# A Nanobody Against a Helical Face of 6-Phosphogluconolactonase

The surface covered by this nanobody lay mainly along one helix of a Bacteroidota 6-phosphogluconolactonase, where charged side chains surrounded a small hydrophobic patch.

Target sequence: MKITIGDTVEETLENTARYFVDTAVRNIDKKGSFSVALSGGSSPKKVYEILASKYAMALDWKKVHFFFGDERYVPQDHADSNYLMAKKTLFTPLAIHPSQVYAVDTSLEPAAAAAAYTQTIEKFFNGEKSALI

Starting nanobody: QVQLQESGGGLVQPGGSLRLSCAASGTTISNNLMGWYRQAPGKERELVASISFTDTPLYAESVEGRFTISRDNVKNTLYLQMNSLKPEDTAMYYCRDYYKGSWGQGTQVTVSS

Predicted complex (target, then binder):
């Protein structure tokens, strides 16, 4: 599916949120769950705010599993952390349980953190949950 | 507030056709994720068909090739064309507005000889 660029930045962000919701609902309907890799930056932050406010009732958020496509090498409580941004804007407002969130362990050295995260992803998908989108 | 009113159900013989309508108010069905669900007695409500905000349909395996979801944005109405109906299609059919989390009251479809 293609995301249509709207007349304004606000329309583009709204269409991105709708694409997220449509994809999540269709995976939950077909597979019983939805797995997604989150990214950082100012545009994803605004999309998360729209999801948590406008689309809070659009899907069963308990069936969503959250991974990170990238993460800064900082503590998880640092202002630059993608995890912290997602927690404040998405997880807390939607009451996402910590067991649904698969954060990068940034207390490890970078290579070890990447290896541990690969194992986390492999264990999740060997349990036959939804494919990561 | 969102109101979804289904119509077009009824009694039909196997192999027959029906077209369900869902008239919407308090919401705009264009650029919206909309769907049809059904519930047979003693069973959980299941997806029949949905249509994405960009007009991409999705069908349950049991109805693919026989049912068609569509919408008329001018009339603000969602449709389900049901062809080659089978007794196992007997159920209460519900319209859903996903973004608002809203359901219609349902329309009964009964397929029997």
């Amino acid at each position: 599916m293609k995301i249509t660029i709207g007349d304004t930045v606000e329309e583009t962000l709204e269409n991105t949120a709708r694409y997220f919701v449509d994809t999540a609902v269709r995976n939950i309907d077909k597979k019983g769950s939805f797995s997604v890799a989150l990214s950082g930056g100012s545009s994803p932050k605004k999309v998360y705010e729209i999801l948590a406010s406008k689309y809070a009732m659009a899907l069963d958020w308990k069936k969503v599993h959250f991974f990170f496509g990238d993460e800064r090498y900082v503590p998880q409580d640092h202002a630059d952390s993608n995890y912290l941004m997602a927690k404040k804007t998405l997880f807390t407002p939607l009451a996402i349980h910590p067991s649904q969130v698969y954060a990068v362990d940034t207390s490890l050295e970078p290579a070890a953190a990447a290896a541990a995260y690969t194992q986390t992803i492999e264990k999740f998908f060997n349990g036959e949950k939804s494919a990561l989108i | 507030q969102v109101q979804l009113q289904e119509s077009g159900g009824g009694l039909v013989q196997p192999g027959g056709s029906l077209r369900l309508s869902c008239a919407a108010s308090g919401t705009t069905i264009s650029n919206n994720l909309m769907g049809w669900y059904r519930q047979a007695p003693g069973k959980e409500r299941e997806l029949v068909a949905s249509i994405s905000f960009t007009d991409t349909p999705l069908y349950a395996e049991s109805v693919e090739g026989r049912f068609t979801i569509s919408r008329d944005n001018v009339k603000n109405t969602l449709y389900l064309q049901m062809n080659s109906l089978k007794p196992e299609d007997t159920a209460m059919y519900y319209c859903r507005d996903y973004y608002k989390g809203s359901w219609g009251q349902g329309t009964q479809v009964t397929v029997s000889s």

Residues are numbered sequentially along each chain, rather than by an antibody convention. Every structure and binding effect described here was computed, not measured.

On the target, V21, V25 and nearby Y55 offered nonpolar surface, bordered by R18, D22, R26, D29 and K30. The binder met this face with all three complementarity-determining regions (CDRs) and its framework residue L47. Each mutant was made from, and compared with, the best design so far, called the template.

## The middle of the helix

The first mutant was S50N/Y98I. Binder S50, in CDR2, only grazed target R26, while Y98, in CDR3, rested against target V25. When introduced into the binder, the pair improved predicted binding, and the mutant became the template. N50 formed a hydrogen bond to target R26, I98 kept the contact with V25, and binder Y99 gained packing against target D22. The longer reach of asparagine may have helped, although neither mutation was tested alone.

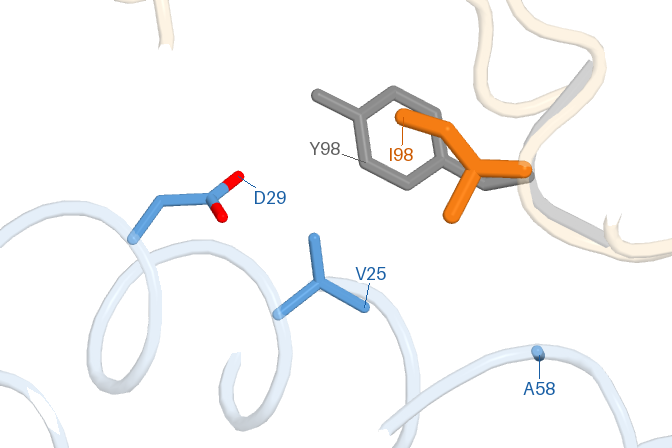
Y98I beside target V25, D29 and A58, with the old side chain in gray, the new one in orange and target residues in blue. The close-ups each come from a single predicted structure, whose polar contacts are dashed; only those that persist from model to model count as bonds in the text.

In L33F/I98N, the original leucine in CDR1 lay against target D22 and V25, and the isoleucine against V25. These mutations within the binding region favored binding in the model, and both were kept. F33 retained the leucine's partners, whereas N98 only brushed target V21, V25 and A58. Elsewhere, binder N50 settled against target R26, and binder R96 gained a hydrogen bond to the backbone of target A58. The larger ring at 33 may have covered the valine well enough to make a hydrophobic residue at 98 dispensable.

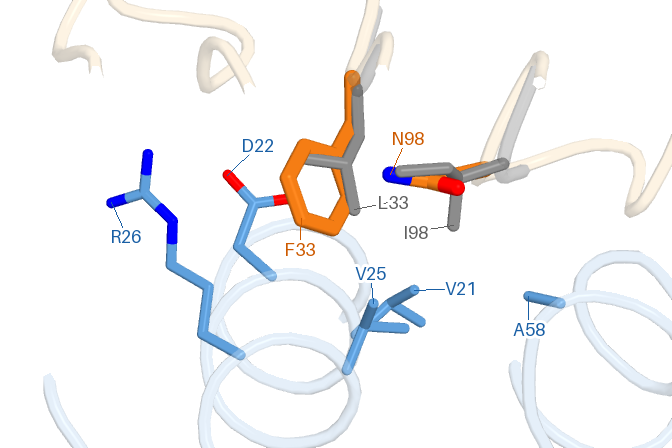
L33F/I98N with target V21, D22, V25, R26 and A58.

T54S/N98L changed a threonine with no lasting target contact and the asparagine at the edge of target V21, V25 and A58. The predicted consequence for complex formation was a large loss, and the template stood. The mutant could not be placed reliably on the target. The earlier contacts did not explain this, particularly as position 98 had already accommodated tyrosine and isoleucine.

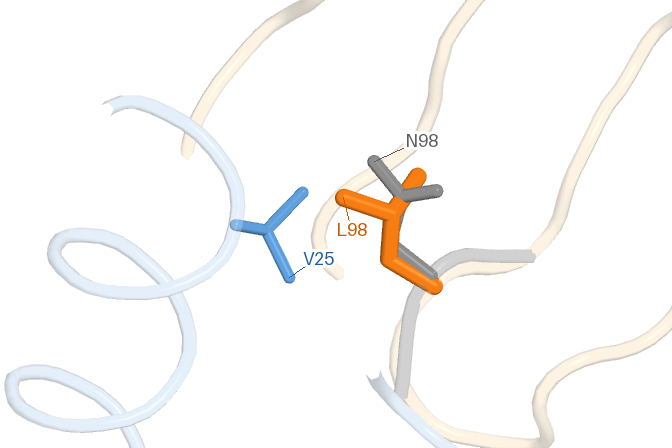
N98L superimposed on the template's pose, beside target V25.

## Around target R18, D22 and Y55

S52N/F53Y/Y99F altered three neighbors of target D22. Binder S52 lightly touched D22 and R26, and F53 lay against R18 and D22. Binder Y99 contacted target R18, V21, D22 and Y55 and was hydrogen-bonded to D22. With these mutations, the binder was expected to hold the target more avidly, and all three entered the template.

N52 now packed against target D22 and R26 and formed a hydrogen bond to D22. Y53 kept the same packing partners, while F99 left D22 but stayed on R18, V21 and Y55. Binder N31 gained a hydrogen bond to target R18, and binder N50 gained one to target D29 while losing its packing on R26. Plausibly, the amide at 52 took over as the donor to the aspartate, making the hydroxyl at 99 unnecessary, but the individual contributions could not be separated.

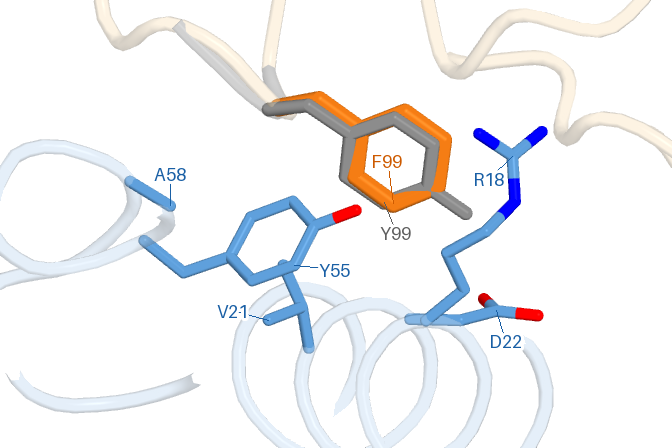
Y99F among target R18, V21, D22, Y55 and A58.

I51L/F99I replaced an isoleucine that skimmed target R26 and the ring seated against target R18, V21 and Y55. Following these mutations, the modelled complex showed severely impaired binding, and the template was retained. No dependable binding geometry emerged. A branched side chain may have been a poor substitute for a flat ring against arginine and tyrosine, though I51L could also have contributed.

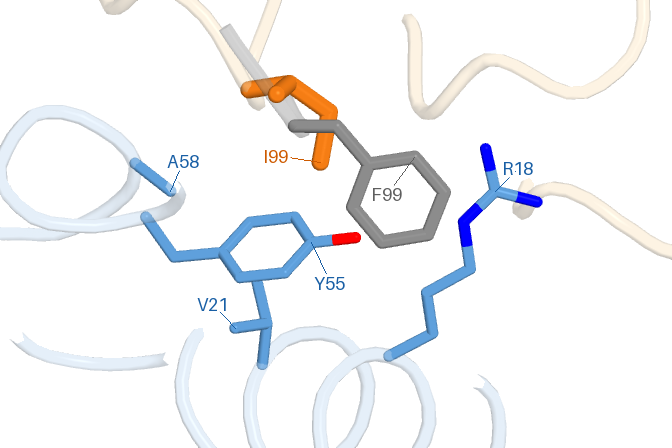
F99I with target R18, V21, Y55 and A58.

N52T/Y53S/F99L exchanged the amide bonded to target D22, the tyrosine lying on R18 and D22, and the phenylalanine on R18, V21 and Y55. When introduced together, these mutations greatly weakened predicted binding and were not kept. The binder's position became uncertain. Threonine may have been too short to reach the aspartate, and removing both rings probably sacrificed much of the packing around target R18.

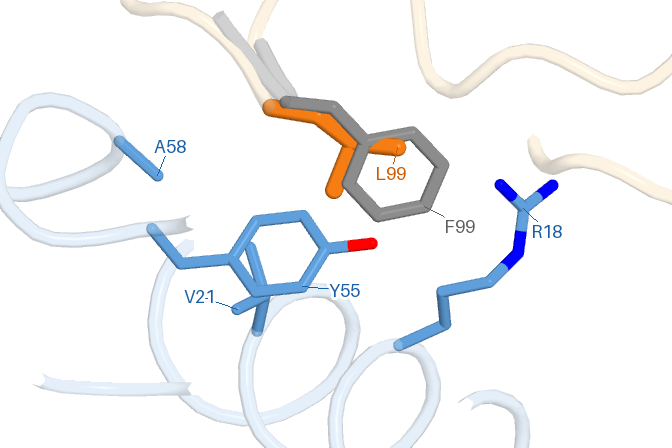
F99L overlaid on the template's pose, with target R18, V21, Y55 and A58.

I51L/F99L again changed the binder's marginal contact with target R26 and its ring on target R18, V21 and Y55. This pair strongly disfavored binding in the calculation, so the template remained. As with isoleucine at 99, no convincing complex was found. Hydrophobicity alone thus seemed insufficient there, with the caveat that both of these double mutants carried I51L.

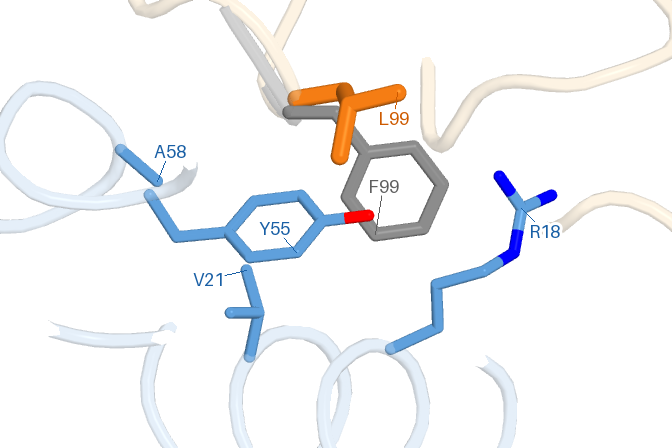
F99L in the template's pose, facing target R18, V21, Y55 and A58.

## The flanking loop and the helix beside it

In Y59W/G101D, the original tyrosine made a backbone hydrogen bond with target K30, and the glycine just reached M57 and A58 in a target loop. The computed effect on complex formation was a heavy loss, and neither mutation was adopted. With no trustworthy pose, the cause remained open. Aspartate may have crowded the loop or restricted a flexible turn in CDR3, or tryptophan may have been too bulky.

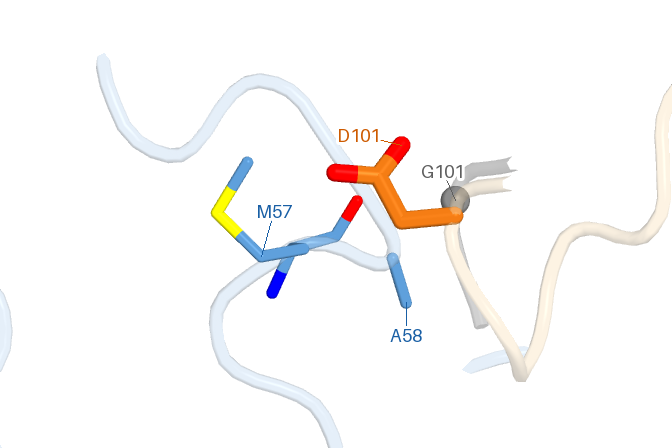
G101D mapped onto the template's pose, near target M57 and A58.

N32D/Y53H/F99S combined a change at an asparagine lacking any steady target partner with changes to the rings on target R18 and D22 (Y53) and on R18, V21 and Y55 (F99). With this set, the binder was predicted to bind far less avidly, and the template was unchanged. No bound arrangement was well supported. Serine probably left the nonpolar patch uncovered, although the smaller ring at 53 and the new charge at 32 may also have mattered.

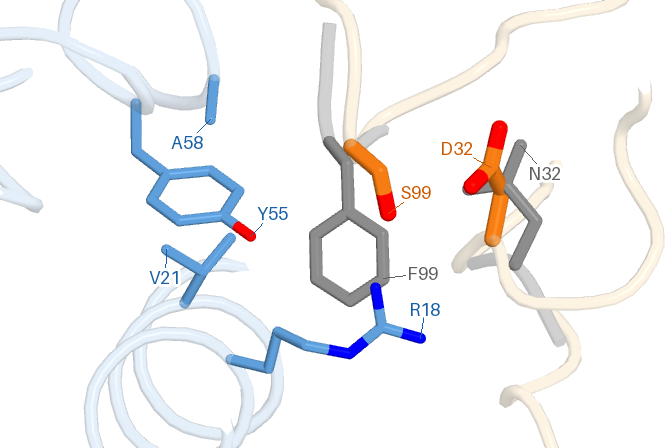
N32D/F99S placed on the template's pose, with target R18, V21, Y55 and A58.

T56I/F99Y/K100E involved a threonine whose backbone bonded to target R26, the ring on target R18, V21 and Y55, and a lysine that grazed target M57. Following these mutations, the complex showed impaired binding in the model, and the mutant was set aside. I56 preserved the backbone bond, and E100 still only grazed M57. Y99 regained its packing and hydrogen bond with target D22, while binder N52 lost its packing there. Binder N31 lost a hydrogen bond to target R18, and binder N50 traded its bond to target D29 for packing on R26.

The restored hydroxyl may have competed with N52 for the aspartate, though the other mutations could have been responsible. An added hydrogen bond evidently had to be weighed against changes across the whole interface.

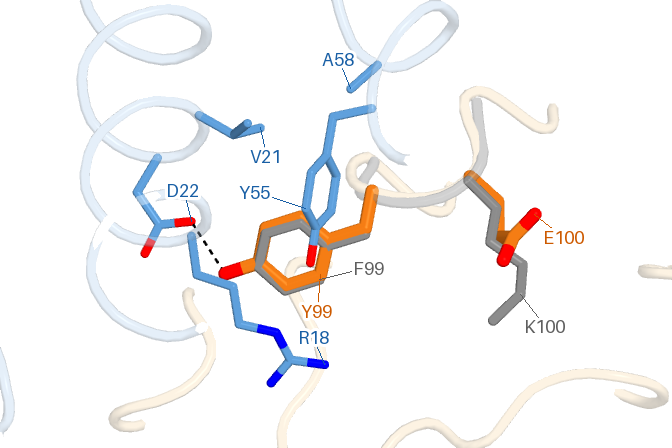
F99Y/K100E with target R18, V21, D22, Y55 and A58.

## The charged rim and its neighbors

N50K/L58M replaced the asparagine bonded to target D29 and the leucine lying along target R26 and K30. When introduced into the template, the pair sharply reduced predicted binding and was discarded. The new contacts could not be assigned with confidence. Although lysine can pair with aspartate, here it may have been repelled by the target's adjacent R26 and K30, and flexible methionine may have packed less firmly than leucine.

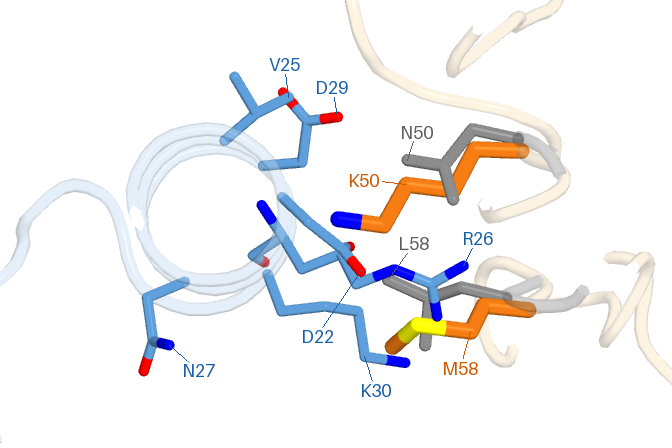
N50K/L58M overlaid on the template's pose, with target D22, V25, R26, N27, D29 and K30.

R96L/F99L changed the arginine hydrogen-bonded to the backbone of target M57 and A58, along with the ring on target R18, V21 and Y55. These mutations within CDR3 strongly disfavored modelled binding and were not carried forward. No reliable complex resulted. A leucine side chain cannot donate hydrogen bonds, so the link to the target loop was presumably lost together with the aromatic packing.

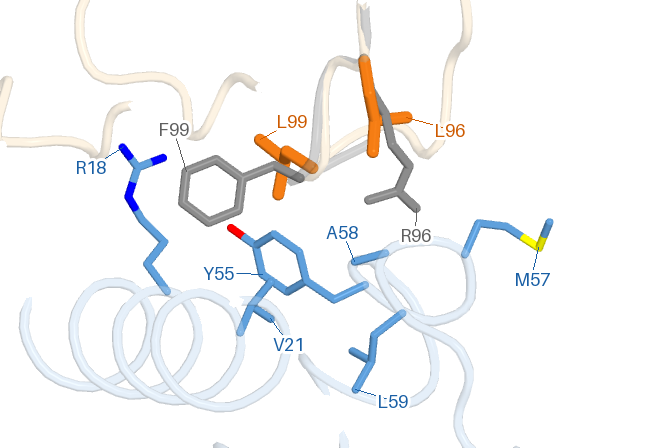
R96L/F99L in the template's pose, with target R18, V21, Y55, M57, A58 and L59.

N50A/L58R returned to the binder's amide on target D29 and its leucine on target R26 and K30. For complex formation, the prediction was a major loss, leaving the template in place. The binding mode was unresolved. Alanine could not supply the side-chain hydrogen bond, and arginine probably brought positive charge too close to the two basic target residues.

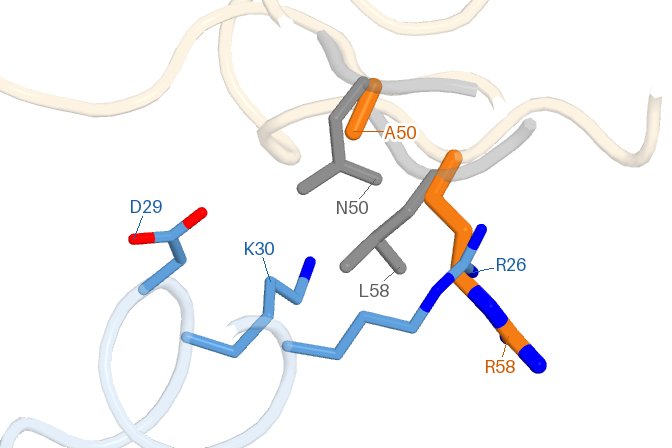
N50A/L58R superimposed on the template's pose, beside target R26, D29 and K30.

N50P/T56I/K100G altered the residues that bonded to target D29, made a backbone bond to target R26 and brushed target M57, respectively. With these mutations, the binder was expected to bind much more weakly, and the template was kept. No credible pose was obtained. Proline lacks a backbone amide hydrogen and may have distorted the strand leading into CDR2, while glycine may have loosened CDR3.

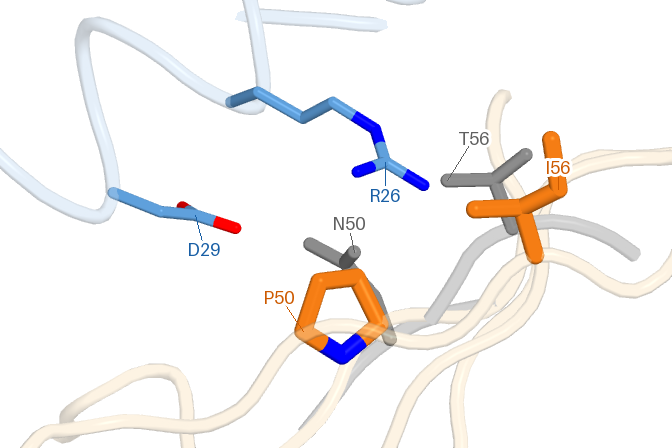
N50P/T56I mapped onto the template's pose, near target R26 and D29.

Y53K/T56D put charges in place of the ring on target R18 and D22 and the threonine whose backbone bonded to target R26. Following this exchange, computed binding was greatly impaired, and the mutant was dropped. It had no well-defined position on the target. Any attraction to target D22 or R26 may have been outweighed by the loss of ring packing and by repulsion between the new lysine and target R18.

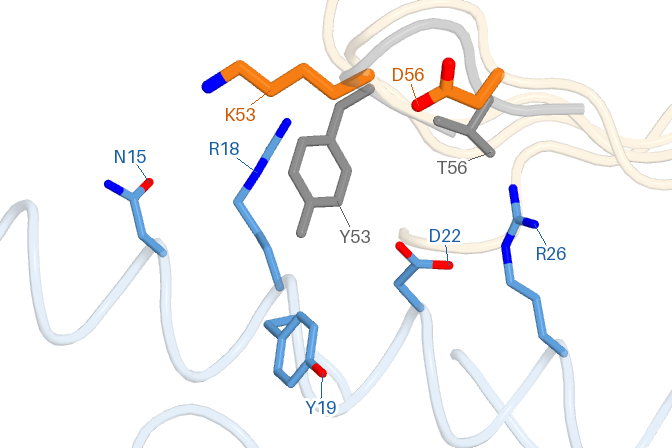
Y53K/T56D placed on the template's pose, with target N15, R18, Y19, D22 and R26.

## The interface as a whole

The best design was the template established by the fourth mutant, which differed from the starting nanobody by L33F/S50N/S52N/F53Y/Y98N/Y99F. It was predicted to bind far better than the start, with moderate confidence in the modelled interface.

Final nanobody: QVQLQESGGGLVQPGGSLRLSCAASGTTISNNFMGWYRQAPGKERELVANINYTDTPLYAESVEGRFTISRDNVKNTLYLQMNSLKPEDTAMYYCRDNFKGSWGQGTQVTVSS

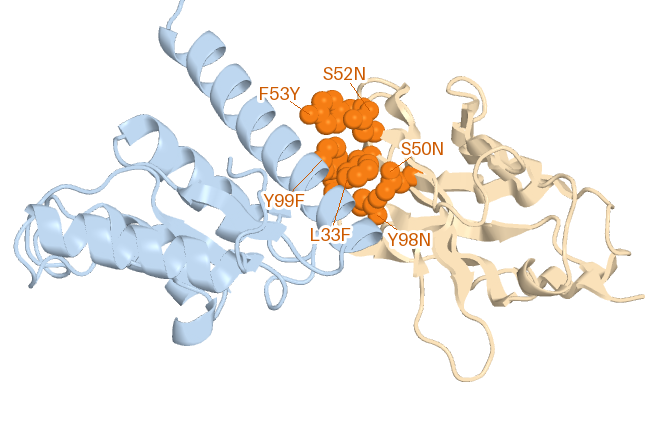
The final complex, with the target in pale blue, the binder in pale orange and side chains that differ from the start as orange spheres.

The predictions favored aromatic binder residues over the helix: F33 on target D22 and V25, Y53 on R18 and D22, and F99 on R18, V21 and Y55. Around these, they favored neutral hydrogen-bonding groups facing the target's charges, with binder N31 meeting R18, N52 meeting D22, and N50 and Y37 meeting D29. Binder L47 and L58 supplied nonpolar packing along the target's R26, D29 and K30, supported by backbone bonds from binder T56 and Y59, while binder R96 held the backbone of the target loop.

Because mutations always came in groups, the features to avoid were inferred from combinations. The predictions disfavored mutants that lost the ring at binder position 99, put small or charged residues at 53, placed positive charge at 50 or 58, introduced proline at 50, or removed the arginine at 96. Overall, they favored flat rings over the target's hydrophobic patch and its margins, with uncharged polar partners for the surrounding rim.